Biochemist: The target is heat shock protein 15: MEERIRLDKWLWAARFFKTRQLAVEAIQGGKVHYKGQRVKPSRTVDIGAEVRITQGEVERVVIVKGLSKQRRPASEARLLYQETEESVRRREEMAEMRRMEAPRPGMRPTKRERRKIVRFKGKNMV

The starting nanobody, numbered sequentially like the target, is: QVQLVESGGGLVQAGDSLRLSCAASGRTFDILGMAWFRQAPGKEREFVAAINWRGDKTYYADSVRGRFTISKDNAKNTVNLRMNSLKSEDTAIYYCAASEIVVGGADLIGLLPFYWGQGTQVTVSS

Predicted starting complex, target first:
């Protein structure tokens, strides 16, 4: 009999939160939406699902790319999801707006954008 | 720790069938995604087939699709590769591999952290 992965466990395994309890609190507090909706922490996660996560003033929208029943090192945990292009663009636009309010030496915010999650391709048709 | 032992390799004629088996030792077999890779002399190791921890989703390299079948038996802690219509280009050392991370695309499987078996030789004479 196979056990499904709960959203709270998935968020912890993917390293969005340091503990499962913090993931539970974030879900219950409206900081996490699964497929566009608020859900219980026990919601079963499917590959391909969209998850929106708010941490402080930062919002990320990610697509579930993998599942794990264990919390993995950060380099492996990044394989569990892919931030959407739209989500990355929104974060970059907000960072650029803040940069334009400061002295403008002609620099671009490339270091933070370097964290851009490696795009995974293959059998995905979209 | 997970230990993997392959068996069932050998010398066969082109057109023959062969069944490889991989025995896993460990209490966490039902949380492992499993895969077969192969390495021909002088070439890089390449992906052959994979199966998720539930056993209900399978992935194949284009070169083997329709000829090879991967299956997983959680009760026996084994994964199998049935190889039909063997060709000389299938000659290789075949490695069983396991990961605690399951992904939804064949292109992502090569990025996974794997436990590896020691390999079993398959030789297909023309």
């Amino acid at each position: 009999m196979e056990e499904r992965i709960r959203l709270d466990k998935w968020l912890w395994a993917a390293r969005f939160f340091k503990t499962r309890q913090l993931a539970v609190e974030a879900i219950q507090g409206g900081k996490v939406h699964y497929k566009g909706q608020r859900v219980k922490p026990s919601r079963t996660v499917d590959i391909g699902a969209e998850v929106r996560i708010t941490q402080g003033e930062v919002e990320r929208v990610v697509i579930v790319k993998g599942l794990s029943k264990q919390r993995r090192p950060a380099s492996e945990a990044r394989l569990l999801y892919q931030e959407t292009e739209e989500s990355v663009r929104r974060r970059e636009e907000m960072a650029e707006m803040r940069r334009m309010e400061a002295p403008r030496p002609g620099m671009r915010p490339t270091k933070r954008e370097r964290r851009k999650i490696v795009r995974f391709k293959g059998k995905n048709m979209v | 720790q997970v230990q993997l032992v392959e068996s069932g390799g050998g010398l066969v004629q082109a057109g023959d069938s062969l069944r490889l088996s991989c025995a896993a030792s460990g209490r966490t077999f039902d949380i492992l995604g499993m895969a077969w890779f192969r390495q021909a002399p002088g070439k890089e190791r390449e992906f052959v087939a994979a199966i998720n921890w539930r056993g209900d989703k399978t992935y194949y390299a284009d070169s083997v699709r329709g000829r090879f079948t991967i299956s997983k038996d959680n009760a026996k802690n084994t994964v199998n590769l049935r190889m039909n219509s063997l060709k000389s280009e299938d000659t290789a050392i075949y490695y069983c591999a396991a990961s605690e991370i399951v992904v939804g695309g064949a292109d992502l499987i090569g990025l996974l952290p794997f436990y590896w078996g020691q390999g079993t030789q398959v030789t297909v004479s023309s």

Structural biologist: Every structure and binding outcome here is predicted by computation rather than measured.

Biochemist: Is D107W/L111F predicted to be affinity-enhancing, affinity-reducing or affinity-neutral?

Structural biologist: Affinity-reducing. In the binder's CDR3 loop, L111 rests against target L79, while D107 has no steady partner. The variant cannot be placed on the target with confidence. Larger aromatic side chains may fit poorly here, but neither replacement can be singled out. The starting design remains the template.

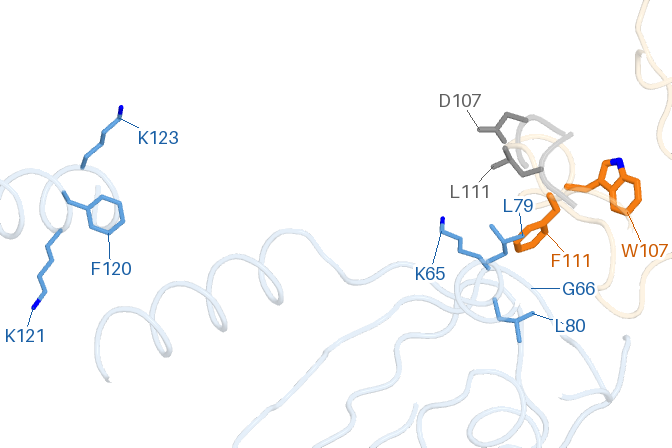
D107W/L111F with target K65, G66, L79 and L80, showing old side chains in gray, new ones in orange and target residues in blue. These views use one predicted model apiece and draw its polar contacts as dashes; the discussion ignores those that don't recur across predictions.

Biochemist: How would you characterise the modelled outcome of V103N/G104L?

Structural biologist: Impaired binding. In CDR3, V103 only grazes the target, but G104 forms a backbone-to-backbone hydrogen bond with target K65. No reliable pose emerges for the variant. Glycine, lacking a side chain, may allow a close approach that leucine obstructs.

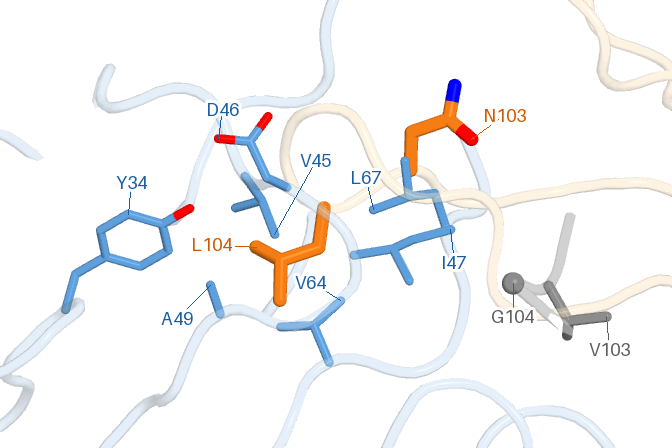
V103N/G104L laid onto the earlier pose, with target V45, I47, V64 and L67.

Biochemist: What is the expected affinity change for G105Y/P113H?

Structural biologist: A decrease. Both sit in CDR3, where G105 makes no lasting contact and P113 lies against E76, in a target helix. The variant's placement is uncertain. Glycine permits unusual turns and proline restricts the backbone, so either replacement could reshape the loop.

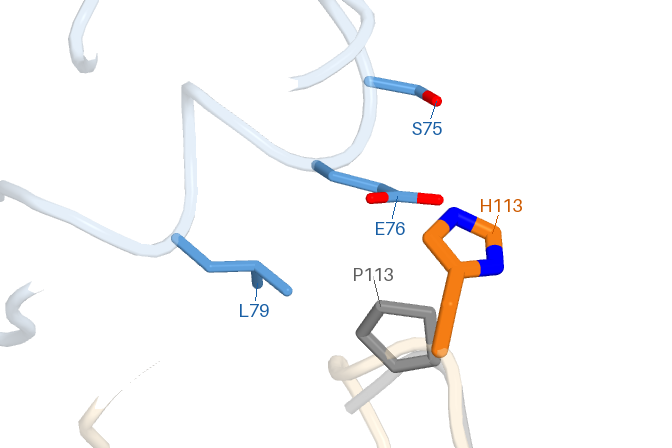
P113H laid onto the earlier pose, with target S75, E76 and L79.

Biochemist: Is K57I/V102F predicted to make the binder stickier?

Structural biologist: Yes, likely far stickier, and it becomes the template. In CDR3, F102 keeps valine's backbone hydrogen bond with target L67 and adds packing against target I47, a good hydrophobic partner for a ring. Position 57, in CDR2, has no steady contact before or after, which points toward F102 without isolating it.

Elsewhere, binder D30 gains a hydrogen bond to target Q70, and binder L32 settles against target L67 and S68. Binder W53 lets go of those two residues and target I5.

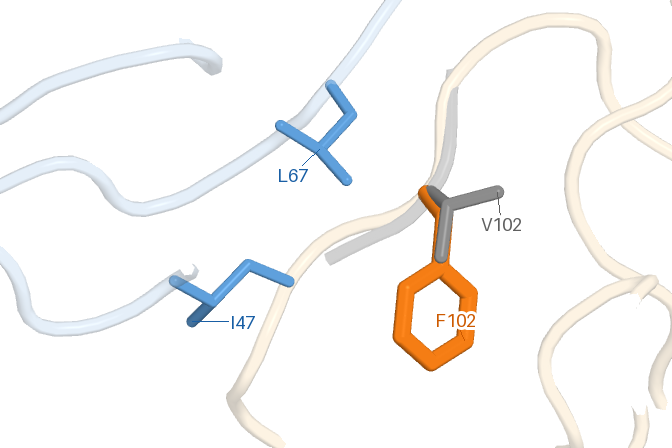
V102F with target I47 and L67.

Biochemist: For predicted binding, is D30N/P113A an upgrade or a downgrade?

Structural biologist: A large downgrade. The template's D30, in CDR1, hydrogen-bonds to target Q70, and its P113 touches target E76. The variant has no dependable pose. Asparagine can still hydrogen-bond but lacks the charge, and alanine loosens the backbone; either might matter.

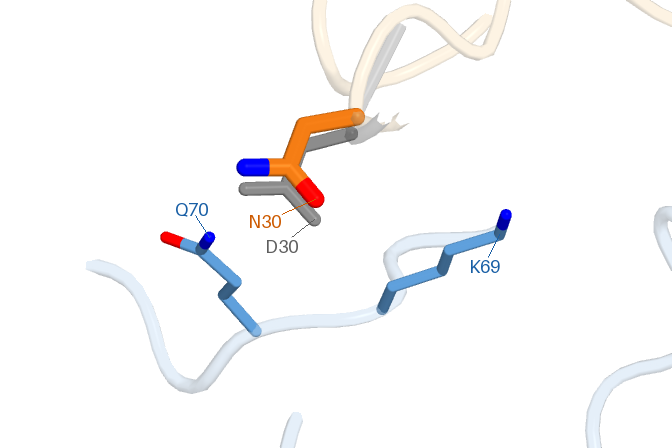
D30N laid onto the earlier pose, with target K69 and Q70.

Biochemist: How would you categorise the computed effect of D30L/I101R?

Structural biologist: Strongly affinity-reducing, with no trustworthy pose. Leucine's side chain cannot reproduce binder D30's hydrogen bond to target Q70. In CDR3, I101 lies against target R72 and E76, so arginine would meet both a like and an opposite charge, and may simply fit worse.

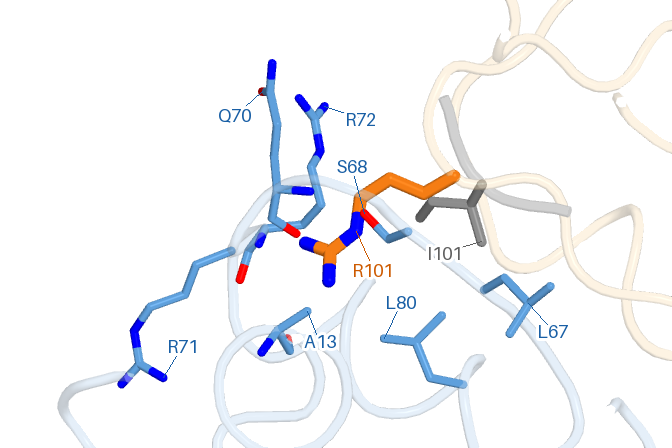
I101R laid onto the earlier pose, with target S68, Q70, R71 and R72.

Biochemist: What binding outcome is predicted for V103T/G104Y?

Structural biologist: Greatly impaired binding. The variant finds no convincing placement. Threonine is about the size of the lightly engaged binder V103, whereas tyrosine adds a large ring where binder G104 pairs with the backbone of target K65. Crowding is again plausible, though the glycine is not replaced alone.

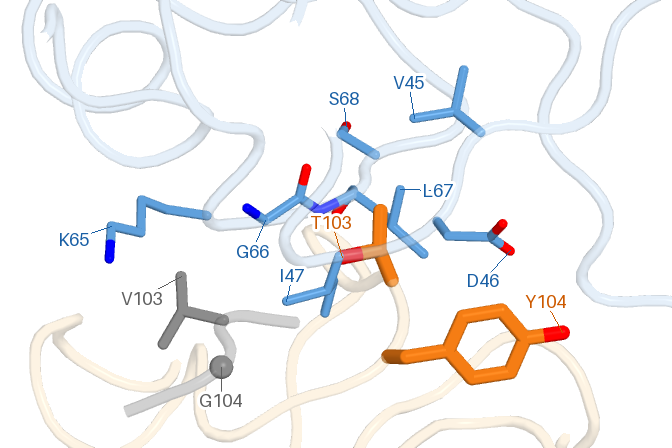
V103T/G104Y laid onto the earlier pose, with target I47, K65, G66 and L67.

Biochemist: What affinity change should we expect from L32E/I101Y?

Structural biologist: A large decrease. L32, in CDR1, nestles against target E3, L67, S68 and K69, and binder I101 against target R72 and E76. The new contacts are uncertain. Glutamate may bring an unwelcome charge near target E3, and tyrosine may be too bulky for isoleucine's place.

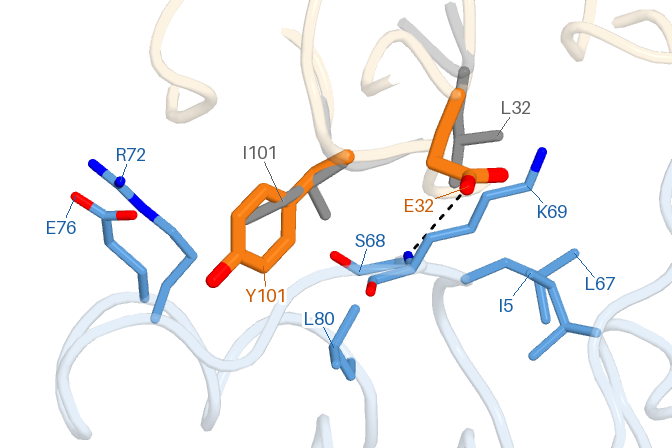
L32E/I101Y with target L67, S68, K69, R72 and E76.

Biochemist: Is F102N expected to make the binder stickier?

Structural biologist: No, likely much less sticky. Binder F102 contacts target I47 and bonds to the backbone of target L67, while the variant has no credible pose. Asparagine offers the same backbone groups, so losing the hydrophobic ring is the likelier cause.

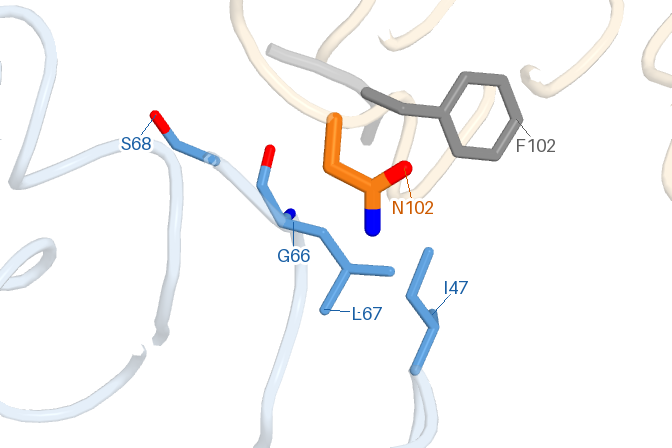
F102N laid onto the earlier pose, with target I47, G66, L67 and S68.

Biochemist: Is F102I a modelled upgrade or downgrade?

Structural biologist: A large downgrade, again without a reliable placement. Isoleucine is hydrophobic, so that property alone seems insufficient. With valine, asparagine and isoleucine all faring worse, I infer that phenylalanine's reach and flat shape suit the surface by target I47.

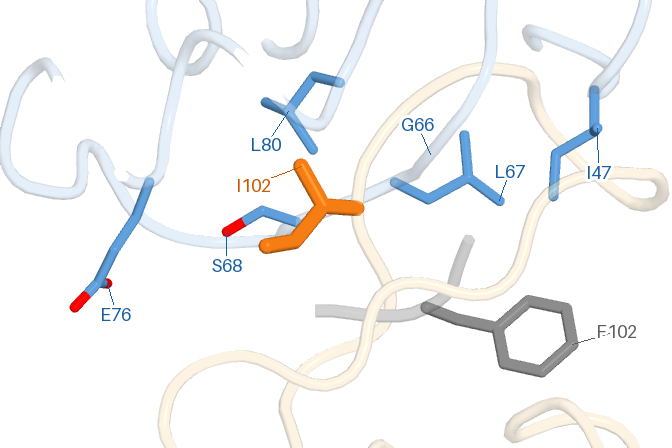
F102I laid onto the earlier pose, with target I47, L67, E76 and L80.

Biochemist: Which predicted category fits F29S: affinity-enhancing, reducing or neutral?

Structural biologist: Strongly affinity-enhancing, and it is carried into the template. This CDR1 residue hydrogen-bonds through its backbone to target K69, both as phenylalanine and as the small, polar serine. The gain belongs to this single replacement, but the contacts do not explain it.

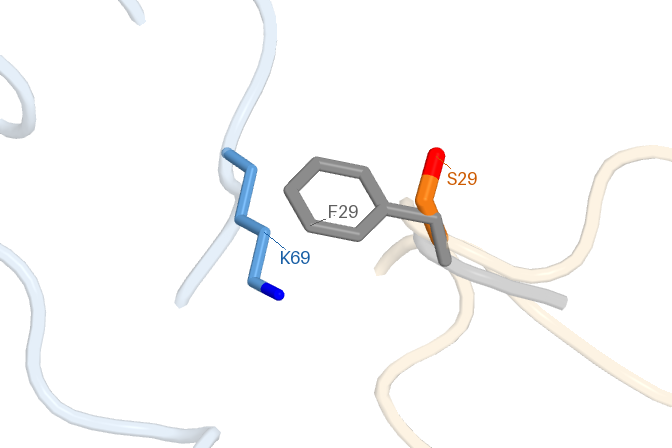
F29S with target K69.

Biochemist: How would you describe the computed outcome of R54Y/P113V?

Structural biologist: Severely impaired binding, with a shifted pose. In CDR2, R54 touches target M1; tyrosine instead lies against target E2 and R4 and hydrogen-bonds to the backbone of E3. Binder position 113 leaves target E76 and merely brushes target R115, K116 and V118.

Binder L112 takes over from L111 at target L79, binder D56 forms a salt bridge with target R4, and binder F114 meets target R72. These new contacts apparently cannot make up for the rearrangement.

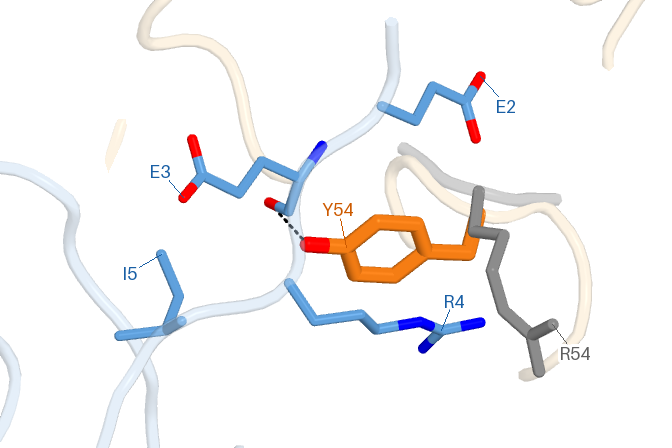
R54Y with target E2, E3, R4 and I5, the old binder laid onto the new pose.

Biochemist: What is the expected affinity change for R54D/F114Y?

Structural biologist: A decrease. Binder position 54 trades its contact with target M1 for one with target E3, bringing two negative charges together. Repulsion is a reasonable explanation, since position 114, in CDR3, has no steady contact with either side chain.

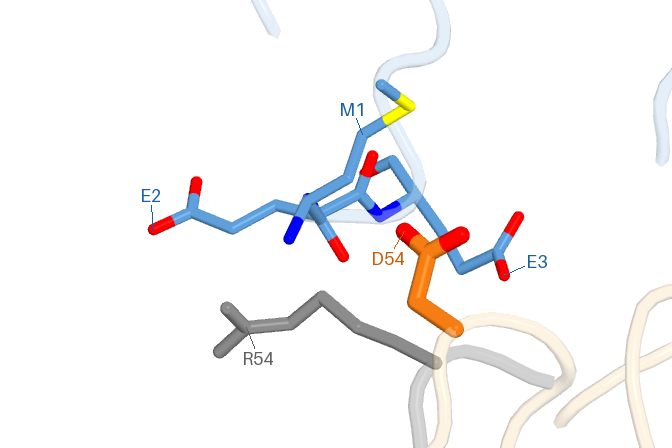
R54D with target M1, E2 and E3.

Biochemist: Do the predictions make L32R/P113L stickier?

Structural biologist: No, likely far less sticky, and its pose is unresolved. Arginine puts a long, charged side chain where binder L32 fits against target L67 and K69, among others. The binder also loses its proline beside target E76. Either could be responsible.

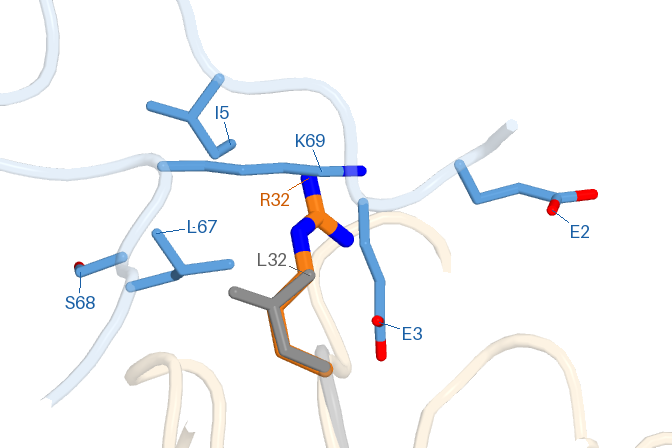
L32R laid onto the earlier pose, with target E3, L67, S68 and K69.

Biochemist: For modelled binding, is R54H/D56T an upgrade or a downgrade?

Structural biologist: An upgrade, and the new template. In CDR2, where R54 touches only target M1, histidine contacts M1, E2 and E3 and hydrogen-bonds to E3. Binder T56 also reaches target M1, whereas D56 has no steady partner. A compact hydrogen-bonding ring and the removal of an aspartate may both suit this acidic stretch, but their shares cannot be separated.

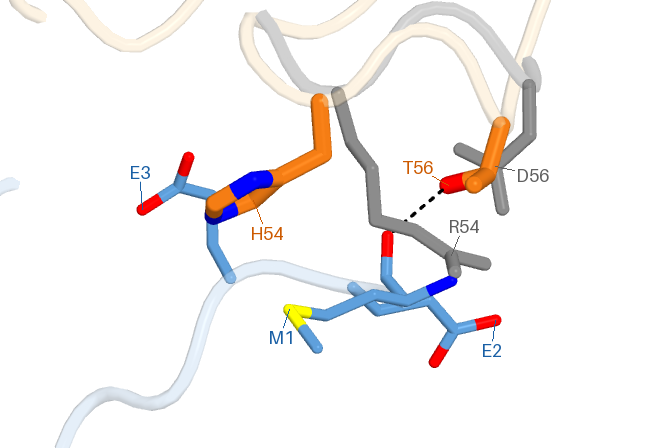
R54H/D56T with target M1, E2 and E3.

Biochemist: How would you categorise the prediction for W53Y/E100H?

Structural biologist: Strongly affinity-reducing. In CDR2, W53 skims target E3, and tyrosine holds no contact. In CDR3, histidine gives up E100's salt bridge with target R72, although it hydrogen-bonds to target S68 and E76 and touches Q70 and R72.

Binder H54 gains a bond to the backbone of target M1, but binder T56 and I101 lose their packing on target M1 and R72, respectively. The lost charge pair may outweigh the added hydrogen bonds.

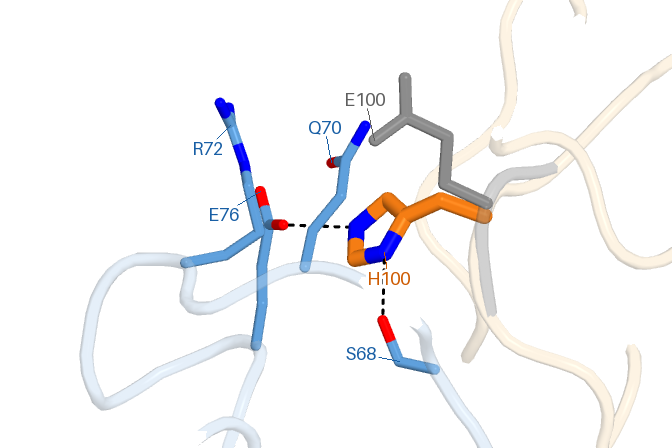
E100H with target S68, Q70, R72 and E76.

Biochemist: What binding outcome is modelled for H54G/P113K?

Structural biologist: Impaired binding. Glycine loses binder H54's hydrogen bond to target E3 and only grazes M1 and E2, while binder T56 slips off target M1. Binder K113 scarcely reaches target E76, despite their opposite charges. Both sites loosen, so both may contribute.

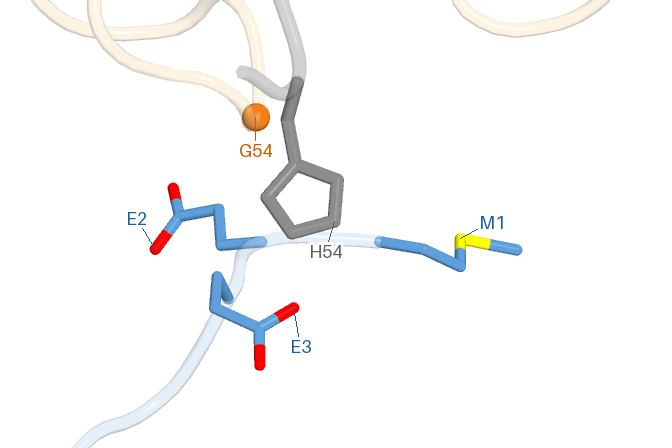
H54G with target M1, E2 and E3.

Biochemist: What affinity change is expected for E100Q/V103W?

Structural biologist: A large decrease. Binder Q100 touches and hydrogen-bonds to target R72 but, being neutral, cannot form glutamate's salt bridge. Binder W103 brushes only target K65, where valine also skims I47, G66 and L79.

Binder S29, T56 and I101 lose their contacts with target K69, M1 and R72, respectively. This again suggests that the charge at position 100 matters, though tryptophan's bulk could also be responsible.

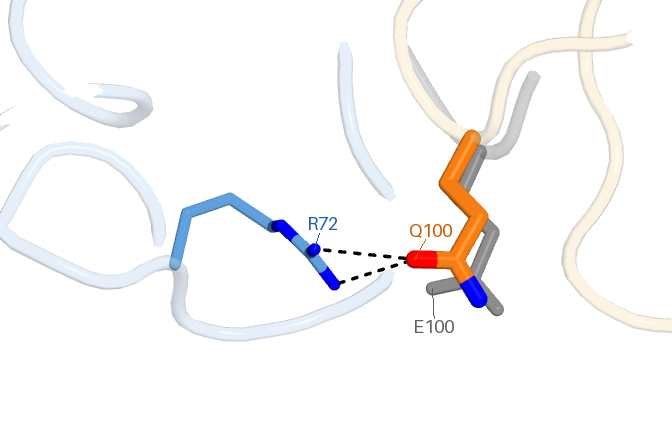
E100Q with target R72.

Biochemist: Which design comes out best overall?

Structural biologist: The one carrying F29S/R54H/D56T/K57I/V102F. It has a confidently modelled interface and is predicted to bind far better than the starting nanobody: QVQLVESGGGLVQAGDSLRLSCAASGRTSDILGMAWFRQAPGKEREFVAAINWHGTITYYADSVRGRFTISKDNAKNTVNLRMNSLKSEDTAIYYCAASEIFVGGADLIGLLPFYWGQGTQVTVSS

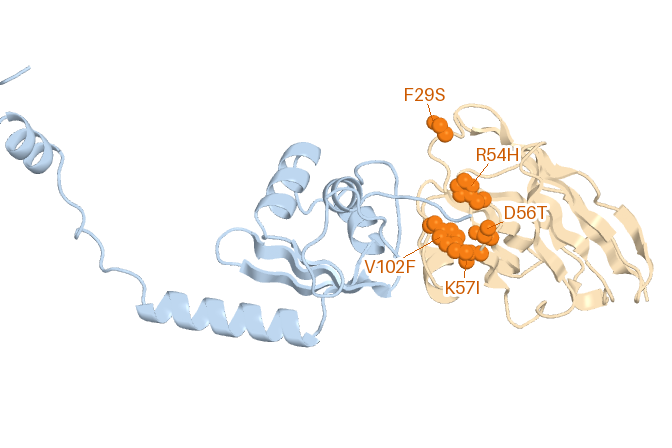
The final complex, with the target in pale blue, the binder in pale orange and side chains that differ from the start as orange spheres.

Biochemist: What does this target want from a binder?

Structural biologist: The predictions favour a CDR3 that pairs backbones with target L67 and K65, using phenylalanine at 102, which also reaches target I47, and glycine at 104. Around these, they favour acidic E100 and hydrophobic I101 at target R72, L111 against target L79, and P113 against target E76.

In CDR1, they favour serine over phenylalanine at 29, D30 bonding to target Q70, and uncharged L32 against target L67 to K69. In CDR2, they favour H54 bonding to target E3, with neutral T56 and I57 against target M1 and E2.

They disfavour smaller, non-aromatic side chains at binder position 102. Less certainly, because those replacements come in pairs, they also disfavour bulk at 104, charge at 32, aspartate at 54, and giving up the negative charge at 100 or the proline at 113.